User: The target is a winged helix-turn-helix transcriptional regulator from Pseudomonadota.

Target sequence: MIARQMRKLFDASVGEIGITRSQWTTIAVVSGKPGATQREIAEILEMSEASAGRVIDRLCADGMLERRPKEDDRRAHTVWLTPAAAPVLEKLSTLATGHEATVFAGMSADEIDTLERLLGKVYANVTERKGENC

Starting minibinder sequence: SGAVERLRAHLERALRFSRRFREIAKALREENEEEGDEEMERLIEALESLANYFKSFRDMFPGLL

Predicted structure:
């Protein structure tokens, strides 16, 4: 299926820089939620706290993440990106741009927006016609 | 920061397309269950596949939206 092929391409491309799927998904989560706790990261990634902890520990050892004490609870740590994570985020952004360019090949940005609006009209027509007829 | 914002924009678009394809497929499927039109069934399945495709892309990056 197309979705499986997409995931394989992303994993292969990021793997060129030595980053596993669990590692780059963790970096992405922290980029979207700076200062998240290990528990919060584990919940978002749908993995155990132990598994998230191992990935976070590895990324900290590699210098891509750092832990900081939480202000109100010294037993809790917040997780932050370091500048060393920036190349991974740039790679992910570039891959997402390339993927989108492939999916919408031959379409301008305006055409993509128009397609989205036209699909909204199709949906409205299919659902609203029931409300008009007895 | 720039990379993250670009990534979010791609995910937002993917989610919007996924939702739209799924909504249309669902509406058509409710109509088709009584009629059983084979051509309509193929269309519905194609829309569901497109919805799943865009959702799978968005789901590769949980926590960004």
């Amino acid at each position: 299926m197309i979705a499986r092929q997409m995931r394989k391409l992303f994993d292969a491309s990021v793997g060129e820089i030595g980053i596993t799927r669990s590692q780059w998904t963790t970096i992405a989560v922290v980029s979207g939620k700076p200062g998240a706790t290990q528990r919060e990261i584990a919940e978002i990634l749908e993995m155990s706290e132990a598994s998230a902890g191992r990935v976070i520990d590895r990324l900290c050892a590699d210098g891509m993440l750092e832990r900081r004490p939480k202000e109100d609870d010294r037993r809790a740590h917040t997780v932050w990106l370091t500048p060393a994570a920036a190349p991974v985020l740039e790679k992910l952004s570039t891959l997402a741009t390339g993927h989108e360019a492939t999916v919408f090949a031959g379409m301008s940005a305006d055409e993509i927006d128009t397609l989205e609006r036209l699909l909204g009209k199709v949906y409205a027509n299919v659902t609203e016609r029931k409300g008009e007829n007895c | 920061s720039g990379a993250v914002e670009r990534l979010r924009a791609h995910l937002e678009r993917a989610l919007r397309f996924s939702r739209r394809f799924r909504e249309i497929a669902k509406a058509l499927r409710e109509e088709n269950e009584e009629e059983g039109d084979e051509e309509m069934e193929r269309l519905i399945e194609a829309l569901e596949s497109l919805a799943n495709y865009f959702k799978s892309f968005r789901d590769m990056f949980p926590g960004l939206l």

Model: Every structure and every change in binding described here is a computational prediction, unconfirmed by measurement.

User: What does R13->Y/P62->M/L64->M do to the binder?

Model: This mutant ranks far lower than the starting design. Binder R13 originally forms salt bridges with target E100 and D113, which tyrosine cannot replace, while binder loop residues P62 and L64 touch target I44 and A28. The mutant cannot be placed reliably, so its contacts are unknown.

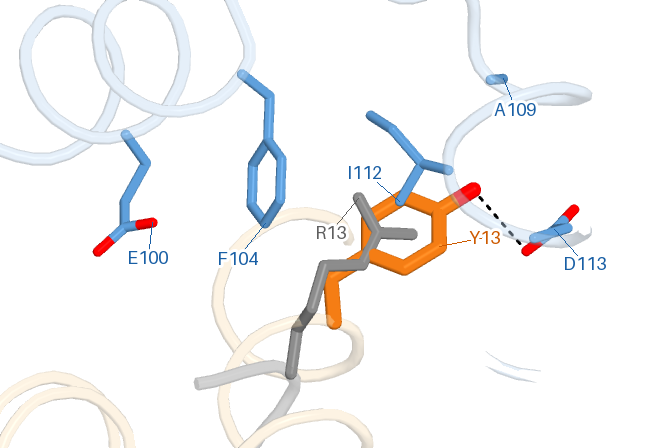
R13->Y near target E100, I112 and D113, with the old side chain gray, the new one orange and target residues blue. Here and below, any dashes link polar atoms that lie close in one sampled model; the text goes by what most predictions agree on, which may be fewer bonds.

User: How about R13->A/R16->A/L28->Q?

Model: It is expected to be a much weaker binder. The alanines remove the charges that pair with target E100, D113 and E116, and glutamine replaces a hydrophobic contact with target V126. Lost charge pairing is a plausible cause, though there is no dependable structure to check.

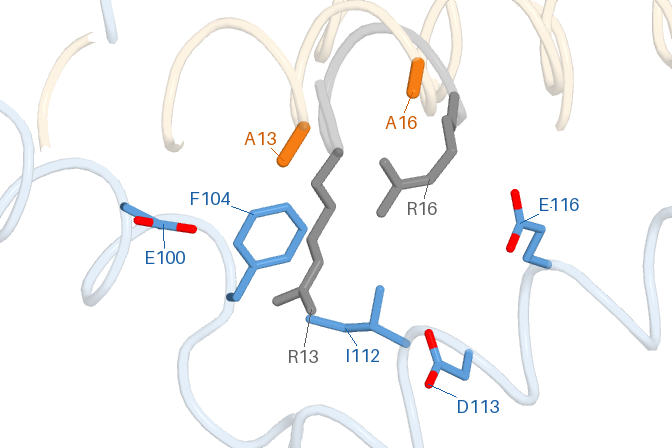
R13->A/R16->A beside target E100, D113 and E116.

User: And R13->F/R16->M/Y53->F?

Model: These substitutions are expected to reduce affinity. Both arginines go again, and binder position 53, on the second helix, loses the hydroxyl that bonds to target H99. The mutant's placement is uncertain, and the effects cannot be separated.

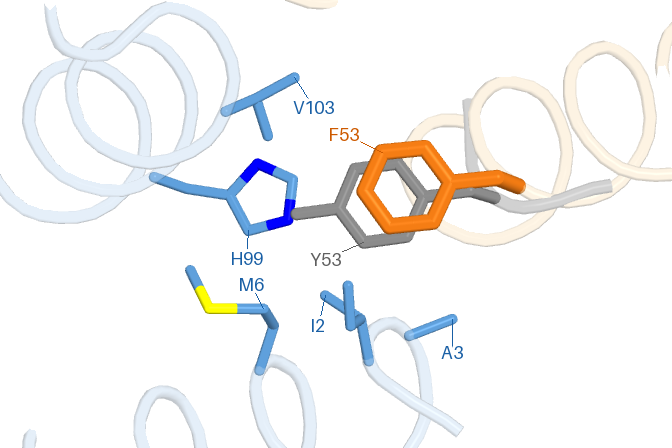
Y53->F among target I2, A3, M6, H99 and V103.

User: What happens with R19->E/E31->A/Y53->E?

Model: This is expected to enhance affinity greatly, and the mutant becomes the parent for further substitutions. Binder Y53 lies against target I2, A3, M6 and V103. Glutamate there keeps a hydrogen bond to target H99 and adds bonds to the backbone of I2 and A3. Those residues begin a helix, where exposed amide groups plausibly welcome a carboxylate.

Binder E19 also bonds to target Y123, where R19 has no lasting contact, while A31 gives up a salt bridge to target R129. No single substitution can be given the credit.

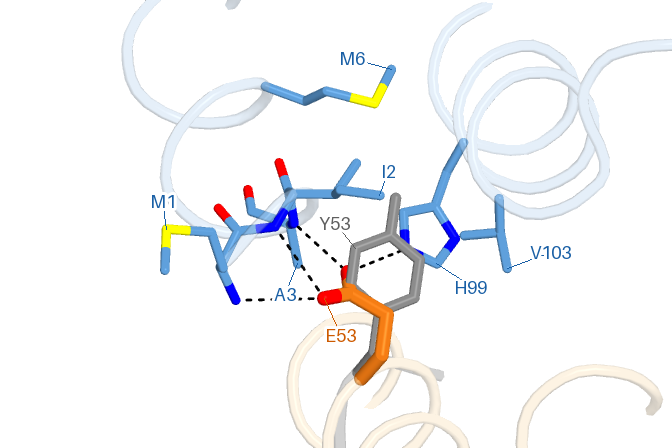
Y53->E beside target M1, I2, A3 and H99.

User: What about L7->F/E23->Q/F57->L?

Model: The combination is predicted to be very harmful. In the parent, L7 meets target L92 and S93, E23 meets target Y123 and T127, and F57 nestles among target A3, L95, A96 and H99. Resizing the hydrophobic side chains may spoil their fit, but no trustworthy complex emerges to show it.

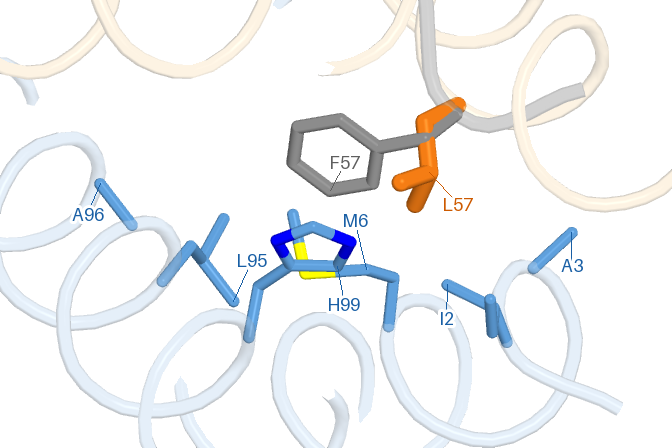
F57->L among target A3, L95, A96 and H99.

User: How does R16->H/E23->L/E53->L fare?

Model: It ranks far below the parent. Binder L53 makes hydrophobic contact with target I2, A3, M6 and V103, but loses glutamate's hydrogen bonds. Binder H16 trades a salt bridge with target E116 for a hydrogen bond, L23 retains target Y123 but not T127, and R13 loses its bridges to target D113 and E116. Extra hydrophobic contact apparently cannot repay these polar losses.

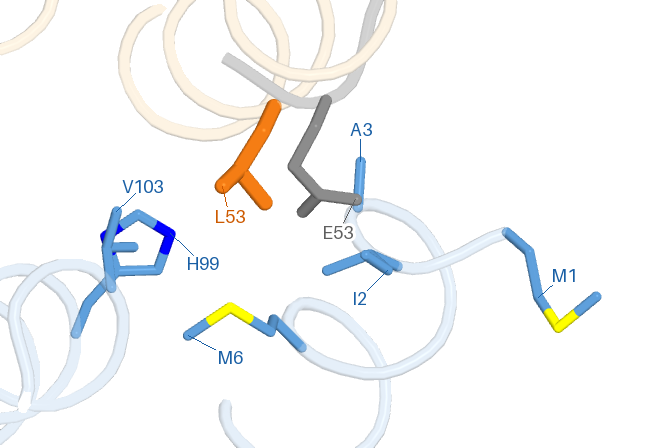
E53->L near target I2, A3, M6, H99 and V103.

User: And R13->W/F17->R/E53->H?

Model: A much weaker binder is expected. The parent's F17 sits among target F104, I112, L115 and L119, probably a poor environment for a charge. The charged groups of binder R13 and E53 disappear too, and the new arrangement is unresolved.

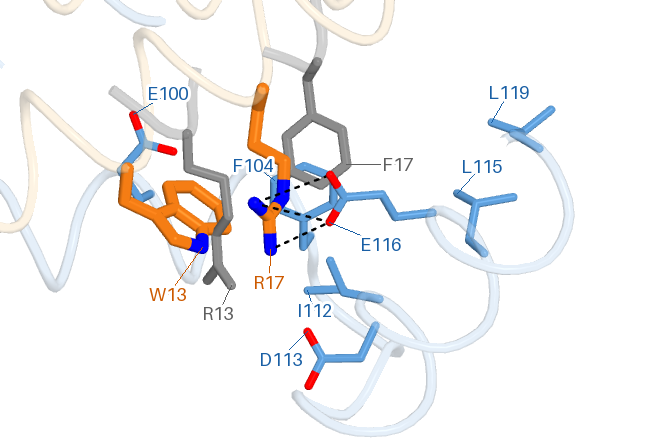
F17->R/R13->W near target E100, F104, I112 and L119.

User: What is predicted for R8->W/R13->E/F61->Y?

Model: It is expected to hurt badly. Binder E13 puts a negative charge close to target E100 and E116, suggesting repulsion where arginine provides attraction. The mutant loses ground even though binder W8 gains a hydrogen bond to target S31 and Y61 preserves contact with target W24 and L92.

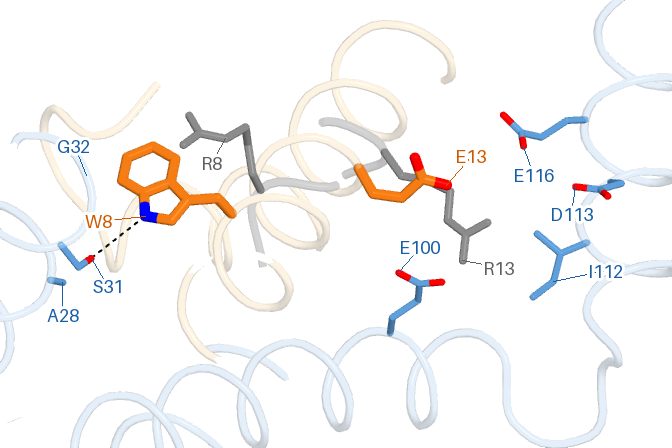
R13->E/R8->W with target S31, G32, E100 and E116.

User: What does F57->M/M60->L/P62->W do?

Model: This mutant ranks far lower. The binder shifts on the target: its residue 57 moves from target A3, L95, A96 and H99 to T102 and V103, and its residue 60 from target A3 and R7 to W24 and T25. Binder W62 loses proline's contact with target I44. The original residues may together hold this end of the binder in register.

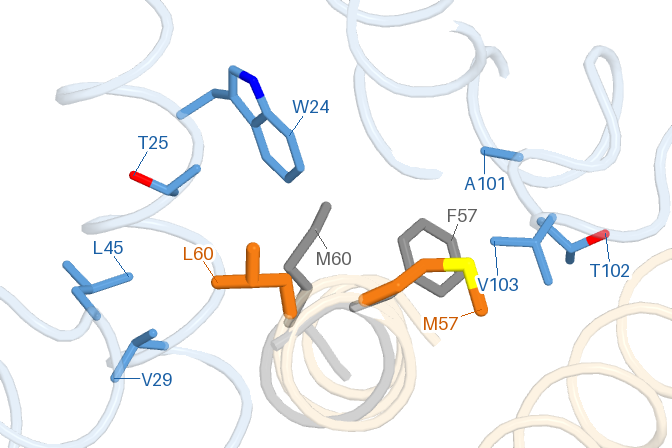
F57->M/M60->L near target W24, T25, T102 and V103, with the parent overlaid on the new pose.

User: How about R13->K/F61->I/L64->F?

Model: It is predicted to be harmless but no improvement, so the parent stays. Binder K13 still bridges to target E100 and D113, suggesting that positive charge matters more than arginine itself. Binder I61 only grazes the target, F64 keeps leucine's contacts with target S31 and G32, and neighboring P62 moves onto target T25, A28 and V29, perhaps compensating.

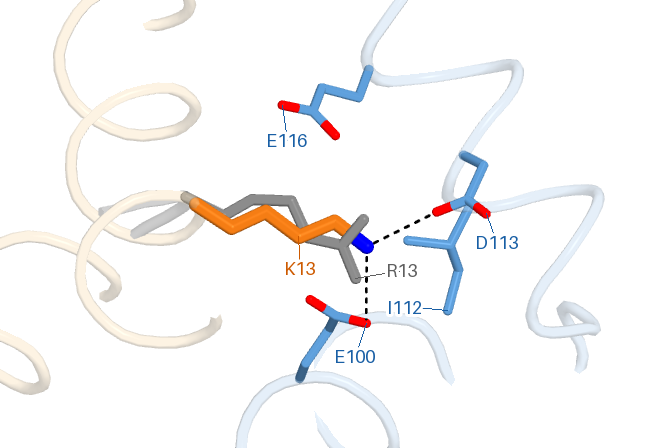
R13->K facing target E100, D113 and E116.

User: And R6->Y/E53->V/G63->W?

Model: Affinity is expected to fall sharply. Tyrosine cannot reproduce binder R6's salt bridge to target E90, and valine cannot supply binder E53's hydrogen bonds. Tryptophan adds bulk where binder G63 skims target G32, K33 and I44, but the model is too uncertain to say whether it fits.

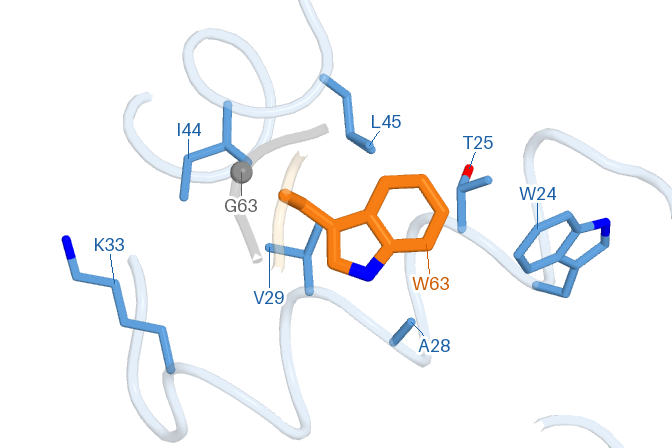
G63->W near target A28, V29, K33 and I44.

User: What comes of E19->I/L47->M/N52->E?

Model: It ranks about level with the parent, which is retained. Binder I19 rests against target Y123 without glutamate's hydrogen bond, so that bond looks dispensable. Binder E52 gains contact with target M1, while position 47 has no persistent target partner before or after.

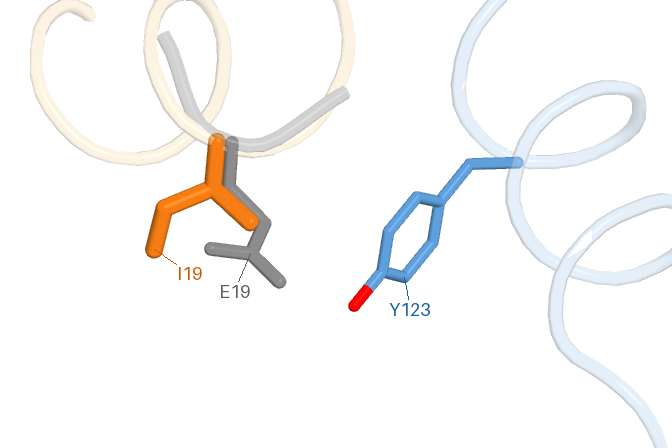
E19->I beside target Y123.

User: What about A3->M/E23->L/F61->Y?

Model: These are predicted to be very harmful together. Binder M3 still touches target L89 and E90, but nearby binder R6 loses its bridge to E90. Binder L23 loses target T127, and Y61 bonds to the backbone of target L92 while leaving W24. Several losses may add up here.

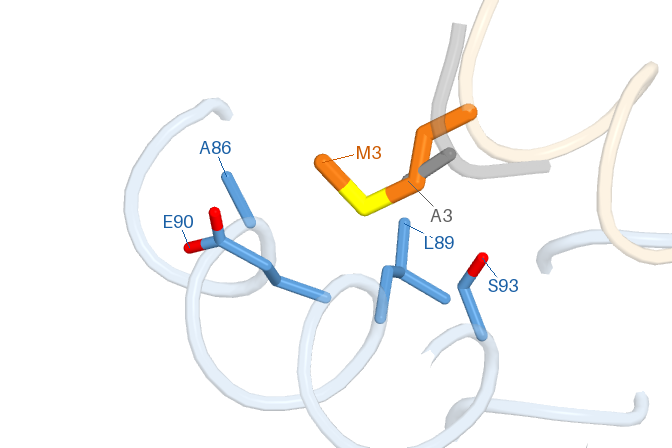
A3->M near target L89, E90 and S93.

User: How does A3->S/H10->V/R13->W compare?

Model: It is expected to bind much more weakly. Binder V10 loses histidine's hydrogen bonds to target T97 and E100, and W13 lies against target E100 and I112 without any salt bridge. Binder S3 adds a hydrogen bond to target E90, apparently too little to make up for leaving the acidic patch without those partners.

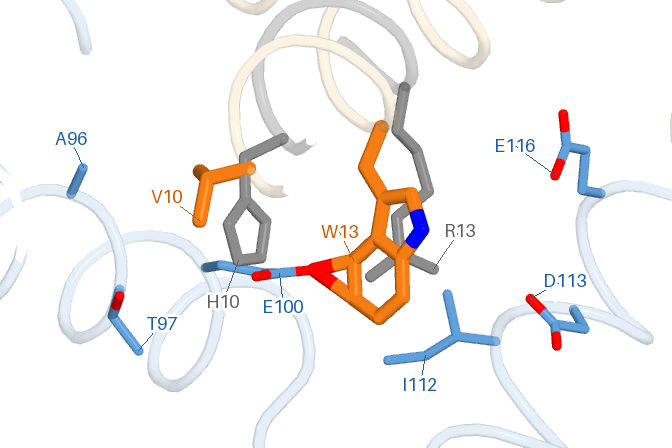
R13->W/H10->V with target A96, T97, E100 and I112.

User: And F17->Y/R20->V/F54->W?

Model: Predicted affinity is essentially unchanged, and the parent stays. Binder Y17 keeps target F104 and bonds to E116, but loses I112, L115 and L119. Binder V20 retains target L119 and Y123, while W54 adds target E100 to its contacts with H99, V103 and F104. Gains and losses may balance, even with binder R13 losing its bridges to target D113 and E116.

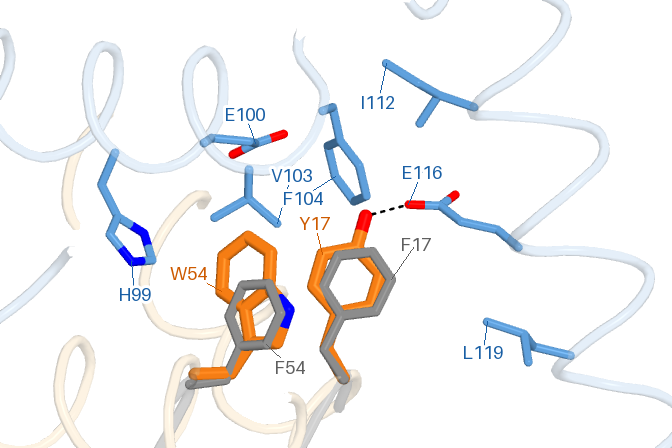
F17->Y/F54->W around target H99, V103, F104 and E116.

User: What does F17->Y/E53->D/F61->Q give?

Model: The mutant ranks far lower. Aspartate keeps the charge of binder E53 but may be too short to reach both the target's I2 and A3 backbone and H99. Glutamine also replaces the ring that meets target W24 and L92. Without a reliable complex, either explanation is tentative.

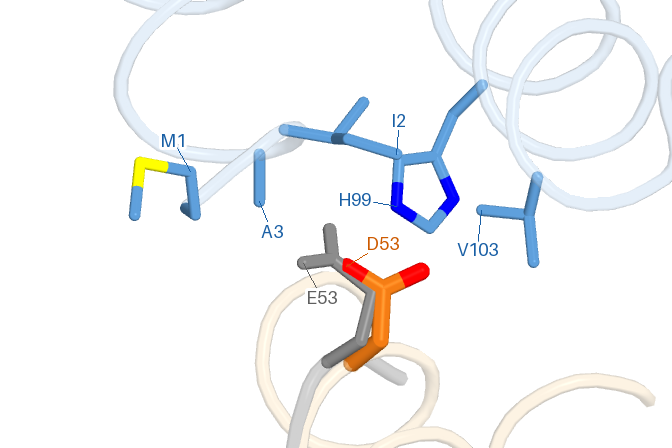
E53->D near target I2, A3 and H99, with the mutant overlaid on the parent's pose.

User: How about R20->M/S56->A/D59->E?

Model: This is expected to help, and the mutant becomes the parent. Binder M20 gives up arginine's bond to the backbone of target E116 but stays against L119 and Y123, a surface that plausibly suits a nonpolar chain. Binder A56 meets target M1, whereas S56 only brushes target A3, and binder E53 gains packing against target H99. Position 59 has no stable target contact either way. Which substitution drives the gain is unclear.

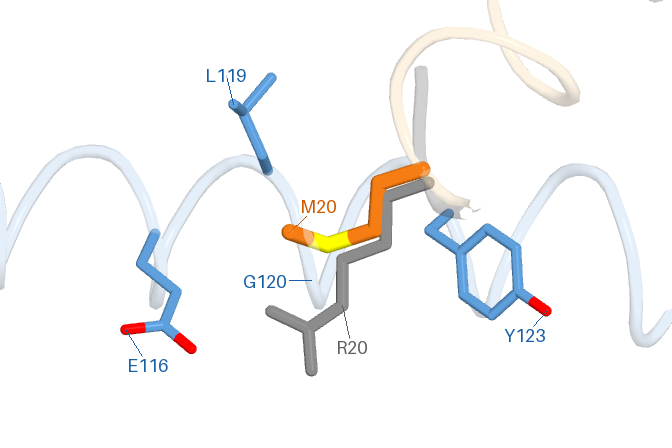
R20->M beside target E116, L119, G120 and Y123.

User: And N52->I/E53->L/M60->W?

Model: It is expected to reduce affinity greatly relative to the new parent. Leucine again removes binder E53's hydrogen bonds, and tryptophan may crowd the spot where binder M60 meets target A3 and R7. Binder N52 has only a glancing contact with target M1 to lose. The mutant's own contacts cannot be assigned with confidence.

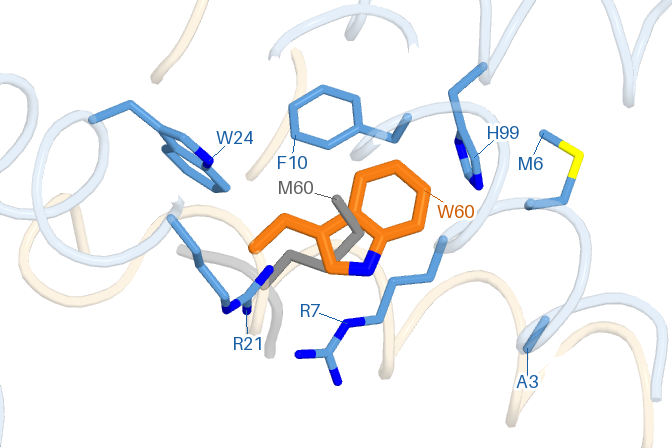
M60->W near target A3, R7, F10 and W24.

User: Which design is best overall, and what does this target want from a binder?

Model: The best carries R19->E/R20->M/E31->A/Y53->E/S56->A/D59->E. It ranks far higher than the start, with a confidently modelled interface.

Its sequence: SGAVERLRAHLERALRFSEMFREIAKALREANEEEGDEEMERLIEALESLANEFKAFREMFPGLL

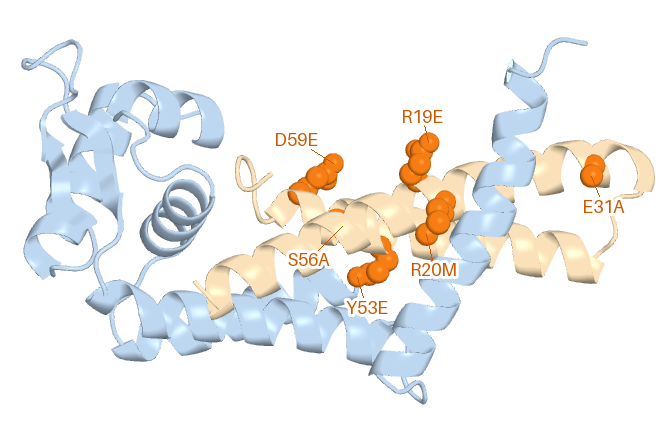
The final complex, with the target pale blue, the binder pale orange and side chains that differ from the start as orange spheres.

The predictions favor well-placed charges around a hydrophobic center, though substitutions come in groups and each position's role is inferred. Binder position 53 favors glutamate, reaching the backbone of target I2 and A3 as well as H99. Every mutant that replaces it ranks far lower, even with aspartate. Binder position 13 favors arginine or lysine facing the target's acidic E100, D113 and E116, with binder R6, H10 and R16 adding polar contacts along the same helix.

Aromatic residues at binder positions 17 and 54 suit the surface around target F104, and methionine at binder 20 suits target L119 and Y123. The predictions also favor retaining binder E23, F57 and M60, with a nonpolar residue at 61. They disfavor neutral or acidic residues at binder 13, arginine at 17, polar groups at 61, and trading the hydrogen bonds of E53 for hydrophobic contact.